# Mutating a minibinder against a molybdopterin synthase sulfur carrier subunit

An isoleucine just ahead of the C-terminal Ala-Gly-Gly tail stood out at the binding site, offering a branched hydrophobic side chain on a loop. It belonged to the target, the molybdopterin synthase sulfur carrier subunit from Planctomycetia.

Target sequence: MATIFIPAQLRTLTAGIEQLEMDVHNVREVIDQLEQRFPGIRDRLCQQDQISPSLQISIDSVITSRGMIAKIQPNSEVHFIPAIAGG

Starting 70-residue minibinder: DRRRRRRPLGRFYDPNNGEYYTIYAEEDEDGNRELRVRFDRRRRPPTRRERRRYRRNARRYRRERREIFQ

Predicted structure:
Amino acid sequence: MATIFIPAQLRTLTAGIEQLEMDVHNVREVIDQLEQRFPGIRDRLCQQDQISPSLQISIDSVITSRGMIAKIQPNSEVHFIPAIAGG
Amino acid sequence: DRRRRRRPLGRFYDPNNGEYYTIYAEEDEDGNRELRVRFDRRRRPPTRRERRRYRRNARRYRRERREIFQ
């Protein structure tokens, strides 16, 4: 089971839940399961079937650029963090 | 070896969580370059100095990101 950390700005959509365990193999599955449980959260995490340009993802503390296809191992920790854009 | 090939690129502030985080460039066991994040549990607004450093830190991070993910 991977651990998915919910960013603070989205915790009103998850009724205050800060983290969840999920049986997932990639980021797309994370988002699909989050949306099933918390309708509306996909629109906050994604834009046009891609991770929102305002966010980036770390998996086991490593930042990835793979977006929705990023692979997730059992017992991985997944964070959504702000993108560091031009300024 | 906590000091080996870890190079801080900058400290950043997440206004949504009220937390700071630091991004590092380092090499994994196979010599591949990667960007890693560490969260700072201290919560406070950024100082004026930290805000001034943000643009320099952001430029440094974007250059490293381009090099690693290109």

Structures and binding effects alike were predictions, presumably sensible but never measured.

Initially, the binder's third strand made backbone hydrogen bonds to target Ser61 and Ile63, while binder Phe12, Tyr21, Ile23 and Tyr61 gathered around target Ile84. Each round mutated the current lead, the best design up to that point. Residues below belong to the binder unless assigned to the target.

## Round 1: Arg3His

Arg3His was annotated as roughly neutral for predicted affinity. Neither side chain made a lasting target contact from this N-terminal loop position. Elsewhere, Arg36 lost its hydrogen bond to the backbone of target Asp60, apparently at little cost. The starting design remained the current lead.

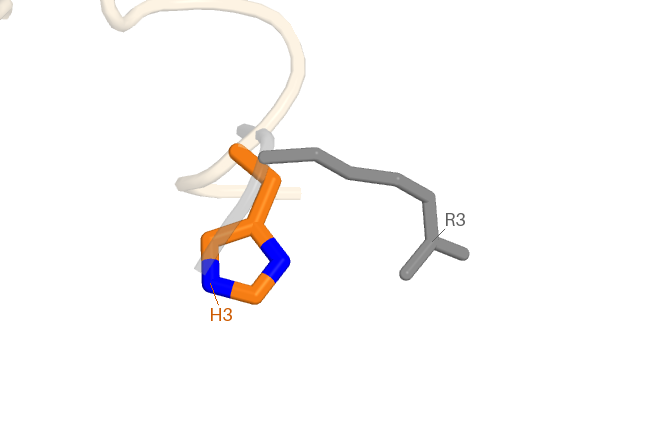
Arg3His is shown with the old side chain gray and the new one orange; target residues, blue in close-ups, are too distant to appear. Each close-up shows one of several predicted models, with close polar atoms joined by dashes; only those that persist from model to model count as bonds in the text.

## Round 2: Asp14Ile and Leu35Ile

The binder bearing Asp14Ile and Leu35Ile was predicted to engage the target less tightly than the current lead. In the first strand, Ile14 gave up the aspartate's contact with target Pro82, and nearby Asn16 lost its hydrogen bond to target Gln9. In the third strand, Ile35 preserved both backbone pairing and packing with target Ile63. The losses pointed toward position 14, although the pair could not be separated. Neither mutation was kept.

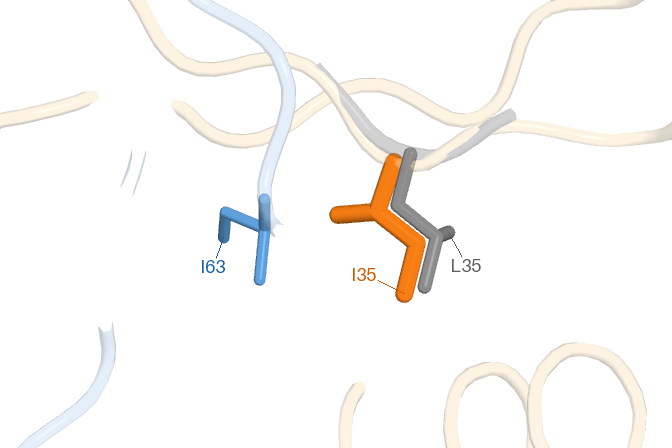
Leu35Ile is shown with target Ile63.

## Round 3: Leu35Arg and Phe39Gln

Leu35Arg with Phe39Gln merited a look because the pair greatly impaired predicted binding. Leu35 had lain against target Ile63, and Phe39, farther along the third strand, against target His79 and Ile81. The variant could not be placed reliably on the target and was discarded. Charged and polar side chains probably made poor partners for these largely nonpolar surfaces.

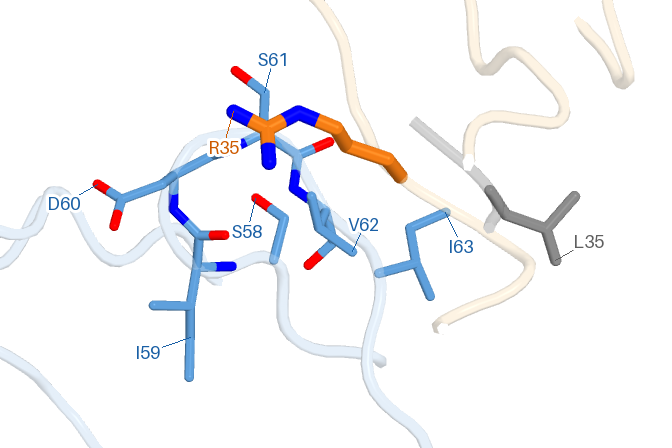
Leu35Arg is overlaid on the current lead's pose, beside target Ser58 through Ile63.

## Round 4: Tyr54Ser

The prediction for Tyr54Ser was essentially affinity-neutral. Tyr54, in the helix, had only grazed target Ile84, and serine made no persistent contact. The large ring therefore seemed to add little to the interface. The current lead was unchanged.

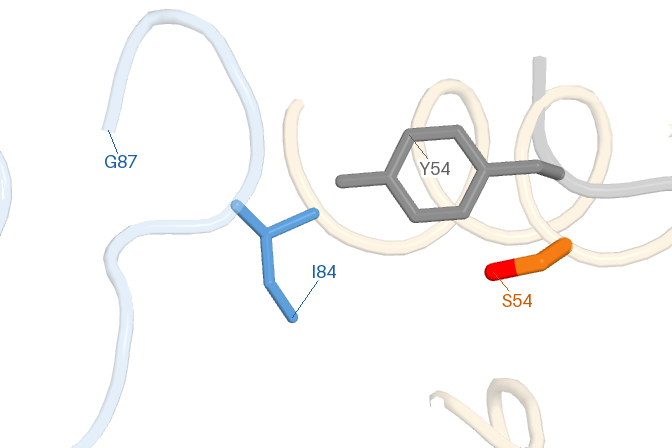
Tyr54Ser is shown with target Ile84 and Gly87.

## Round 5: Tyr61His

With Tyr61His, the binder was expected to hold the target less tightly than the current lead. Like tyrosine, histidine at this helix position hydrogen-bonded to target Gln56 and rested on target Ile84. Arg62 gained contact with that isoleucine, while Arg36 lost its bond to target Asp60. These shifts did not clearly explain the decline, though a smaller, more polar ring may have covered the isoleucine less well. Tyr61 was retained.

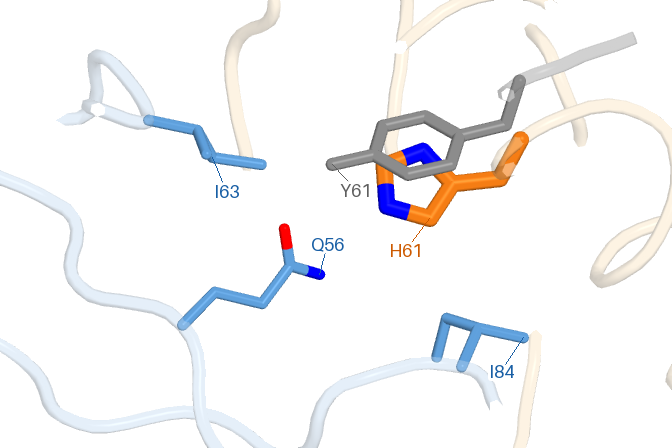
Tyr61His is shown with target Gln56, Ile63 and Ile84.

## Round 6: Leu35Asp

Leu35Asp was notable because it severely weakened computed binding. Leucine had supplied a backbone hydrogen bond and nonpolar packing to target Ile63, whereas the aspartate variant had no dependable binding mode. Aspartate is costly to bury and poorly suited to strands, so it plausibly disturbed both interactions. This single mutation, which was rejected, showed that position 35 was sensitive in its own right.

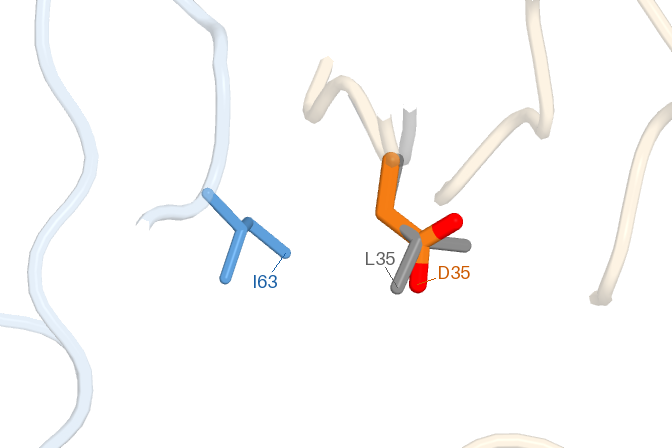
Leu35Asp is shown with target Ile63.

## Round 7: Tyr21Phe and Glu34Asp

Tyr21Phe and Glu34Asp were together predicted to be affinity-enhancing. In the second strand, Phe21 lost tyrosine's hydrogen bond to the backbone of target Pro82 but still covered target Pro82 and Ile84. In the third, the shorter Asp34 stayed against target Val62. Arg62 gained a hydrogen bond to the backbone of target Gly86, and Arg36 lost its bond to target Asp60.

A wholly nonpolar ring may have suited the proline and isoleucine better, since a buried hydroxyl must repay the cost of leaving water. Neither mutation could be credited alone, however. Both entered the current lead.

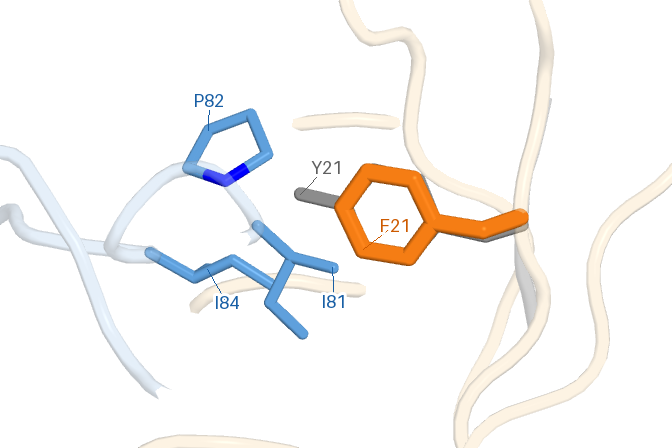
Tyr21Phe is shown with target Ile81, Pro82 and Ile84.

## Round 8: Arg11Ala and Arg62Leu

The binder carrying Arg11Ala and Arg62Leu was modelled as engaging the target far less tightly than the current lead. From the helix, Arg62 had contacted target Gly86 and Gly87 and hydrogen-bonded to the former's backbone; leucine merely brushed target Ala85. Position 11, in the first strand, had no stable target contact with either side chain. The cost could have come from releasing the target's tail or from an indirect effect of Ala11. The pair was dropped.

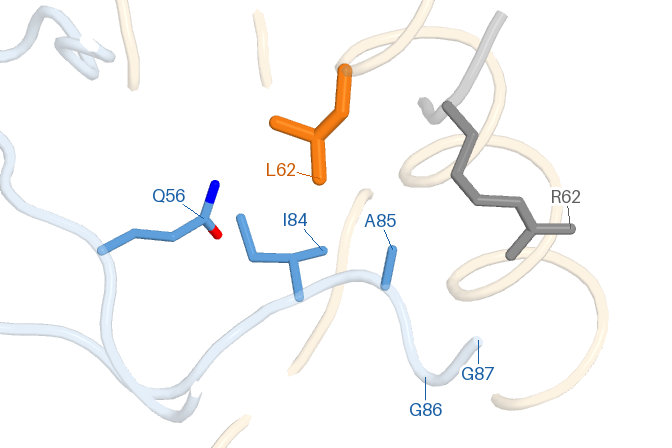
Arg62Leu is shown with target Gln56 and Ile84 through Gly87.

## Round 9: Asn17Asp

Asn17Asp was of interest because it scarcely moved predicted binding. This loop residue stayed against target Ala8 but lost its hydrogen bond to that residue's backbone, consistent with exchanging an amide donor for a carboxylate. The bond appeared dispensable, and the current lead kept Asn17.

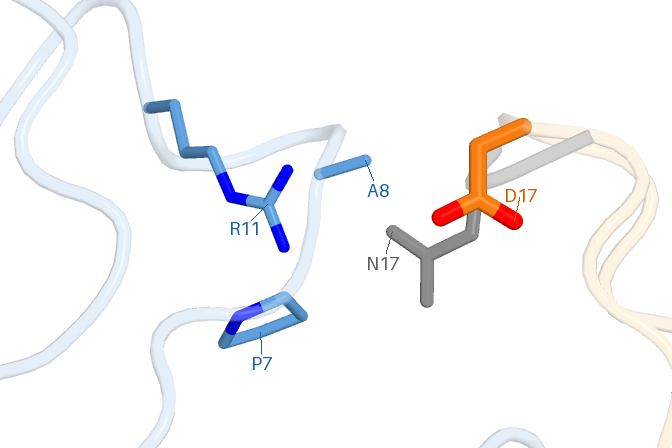
Asn17Asp is shown with target Pro7, Ala8 and Arg11.

## Round 10: Phe12Ile and Asn17Ser

The computed annotation for Phe12Ile with Asn17Ser was affinity-reducing. Ile12, in the first strand, still met target Ile84, but Ser17 lost asparagine's hydrogen bond and only skimmed target Ala8 and Gln9. Neighbouring Asn16 let go of target Gln9 entirely. Target Ile63 lost Ile23 as a partner and gained Val37 and Tyr61, while Arg36 regained its bond to target Asp60. Either the loosened loop or repacking after removal of the ring could have been responsible. Neither mutation was adopted.

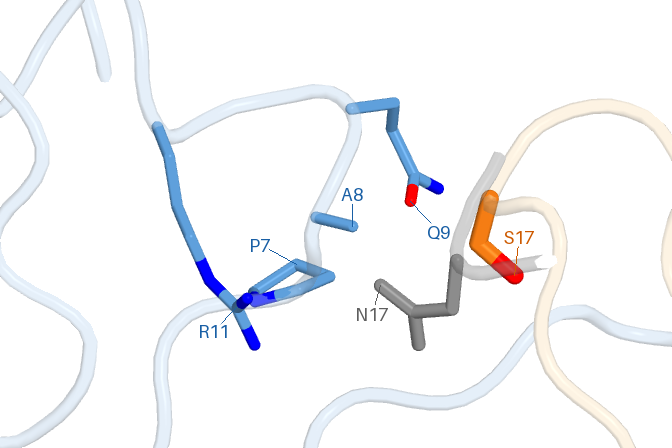
Asn17Ser is shown with target Pro7, Ala8, Gln9 and Arg11.

## Round 11: Leu35Ala and Val37Ser

With Leu35Ala and Val37Ser, the binder was predicted to grip the target much less tightly than the current lead. These third-strand residues had paired with the backbones of target Ile63 and Ser61, respectively, and no credible complex emerged after their replacement. Alanine and serine retain the same backbone groups, so the pairing probably also relied on larger nonpolar side chains to support and shield it. The variant was set aside.

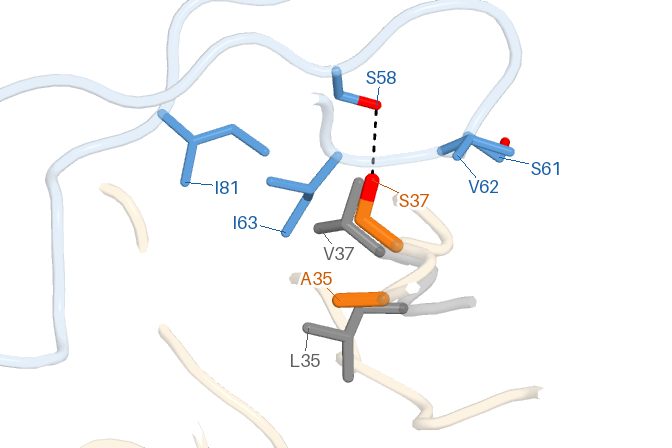
Leu35Ala and Val37Ser are shown with target Ser58, Ser61, Val62, Ile63 and Ile81.

## Round 12: Glu19Ser and Arg62Leu

Glu19Ser with Arg62Leu deserved attention because the pair improved predicted binding. Position 19, in the second strand, had no sustained target contact before or after. Leu62 exchanged arginine's hydrogen bond and packing for glancing contacts with target Ile84, Ala85 and Gly86, and Asn17 eased away from target Ala8. The contacts did not account for the gain.

Arg62Leu had fared very poorly alongside Arg11Ala in the same background. The accompanying mutation evidently mattered, and losing Arg62 was not necessarily damaging. Ser19 and Leu62 were carried forward.

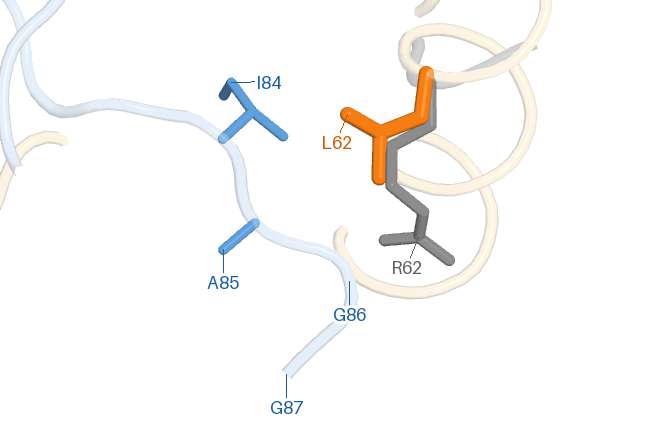
Arg62Leu is shown with target Ile84 through Gly87.

## Round 13: Phe12Ile and Leu62Ser

Phe12Ile and Leu62Ser were jointly classed as affinity-reducing in the prediction. Ile12 maintained contact with target Ile84, and Ser62 hydrogen-bonded to that residue's backbone. Asn17, Tyr61 and Arg65 gained contacts with target Ala8, Ile63 and Gln56, respectively, but Ile23 left target Ile63 and Phe69 left target Thr64.

Both variants containing Phe12Ile thus declined with similar repacking around target Ile63, suggesting, without proving, a preference for the aromatic ring. The current lead stood.

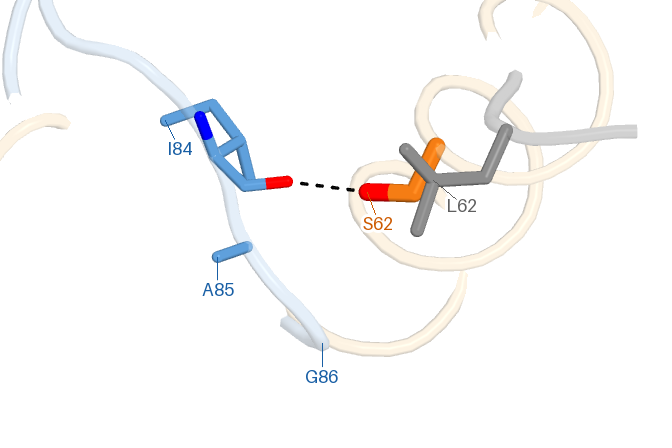
Leu62Ser is shown with target Ile84, Ala85 and Gly86.

## Round 14: Phe21Glu

The binder bearing Phe21Glu was expected to engage the target far more weakly than the current lead. The second-strand ring had spanned target Pro82 and Ile84, and with glutamate the binder's placement became uncertain. Both tyrosine and phenylalanine had supported a complex, so this patch seemed to favor a broad hydrophobic face over a carboxylate that it could not compensate. Phe21 stayed.

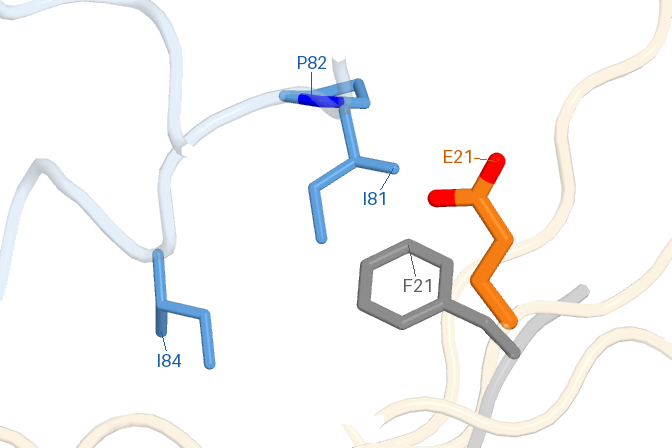
Phe21Glu is shown with target Ile81, Pro82 and Ile84.

## Round 15: Tyr54Ile

Tyr54Ile was worth a look because it strengthened modelled binding. Neither residue consistently touched the target from this helix position, so direct contacts offered no explanation. Isoleucine may have improved packing within the binder in a way that serine, neutral in an earlier background, had not. The mutation joined the current lead.

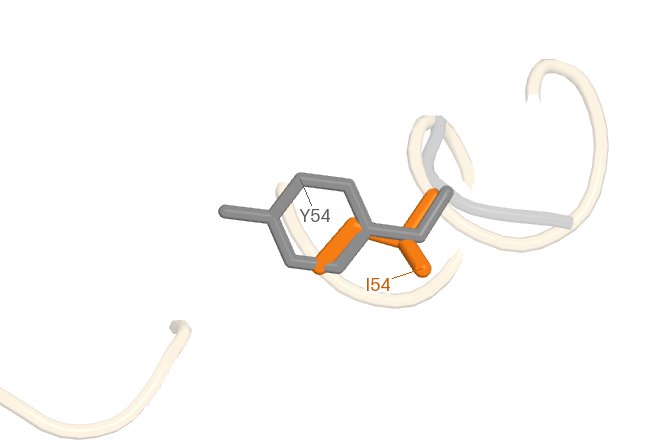
Tyr54Ile is shown, with no target residue near enough to draw.

## Round 16: Phe69Val

Phe69Val was annotated as strongly reducing predicted affinity. Near the end of the helix, Phe69 had rested against target Thr64 and Ser65; the valine variant yielded no trustworthy arrangement of the two chains. Valine probably lacked the reach to cover this target loop, and its branching is also less favorable in helices. The mutation was rejected.

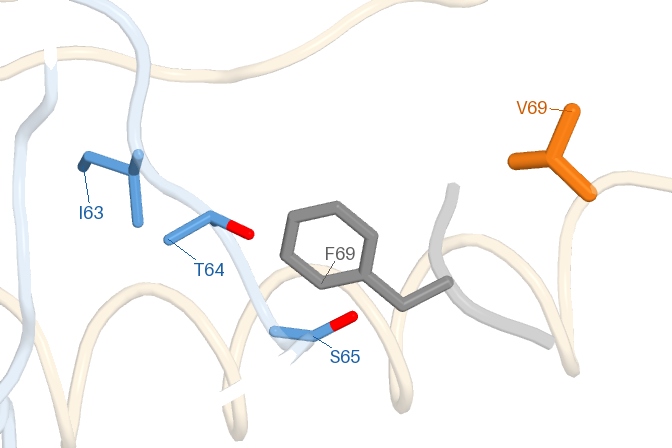
Phe69Val is overlaid on the current lead's pose, beside target Ile63, Thr64 and Ser65.

## Round 17: Asp1Gly and Asn17Asp

The binder with Asp1Gly and Asn17Asp was predicted to engage the target about as tightly as the current lead. The N-terminal residue formed no lasting target contact in either form. Asp17 settled against target Ala8, where asparagine had only lightly touched target Ala8 and Arg11. As in round 9, this loop position seemed to accept either amide or acid. Neither mutation was taken forward.

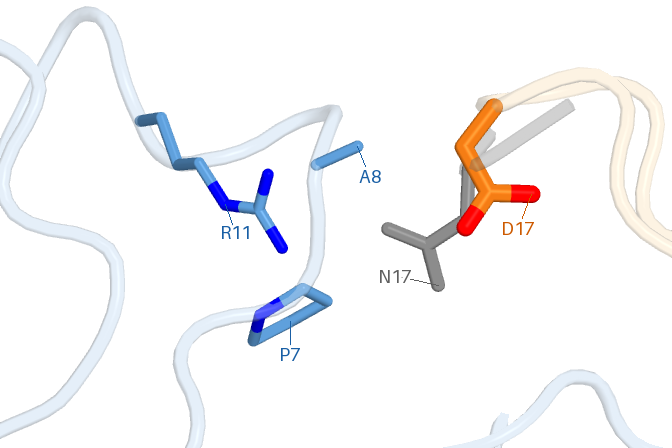
Asn17Asp is shown with target Pro7, Ala8 and Arg11.

## Glu19Ser, Tyr21Phe, Glu34Asp, Tyr54Ile and Arg62Leu combined

The best design overall arose in round 15 and carried these five mutations. Its predicted binding was far better than that of the starting design, and its interface was modelled with confidence.

Final sequence: DRRRRRRPLGRFYDPNNGSYFTIYAEEDEDGNRDLRVRFDRRRRPPTRRERRRIRRNARRYLRERREIFQ

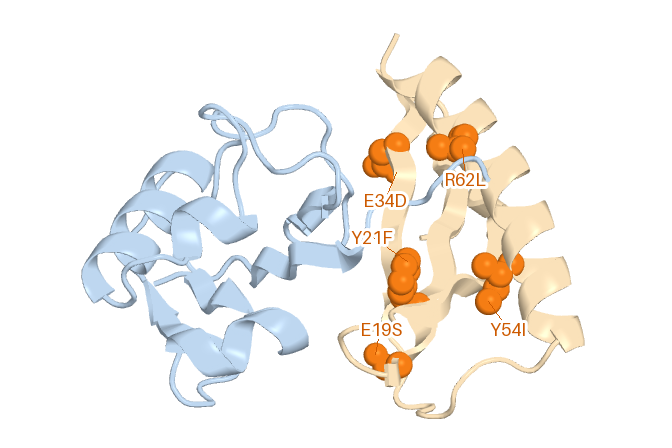
The final complex is shown with the target pale blue, the binder pale orange and the side chains that differ from the start as orange spheres.

## What the predictions favored

The predictions favored a binder strand paired with the backbone of target Ser61 and Ile63 and supported by nonpolar side chains: Leu35 and Val37, with Phe39 against target His79 and Ile81. The evidence was firmest for position 35, the only one of these mutated alone. Around target Pro82 and Ile84, they favored aromatic rings: Phe21, probably Phe12, and Tyr61, which also hydrogen-bonded to target Gln56. At target Thr64 and Ser65, the large ring of Phe69 was strongly preferred to valine. Asp14 against target Pro82 and the hydrogen bond from Asn16 to target Gln9 also seemed worth preserving.

The clearest changes to avoid were charge at positions 21 and 35, shrinking positions 35 and 37 together, and replacing Tyr61 or Phe69 with the smaller residues tried. The hydrogen bonds made by Asn17, Tyr21, Arg36 and Arg62 appeared dispensable. Isoleucine was favored at position 54 despite making no stable target contact, so predicted affinity also depended on residues behind the interface.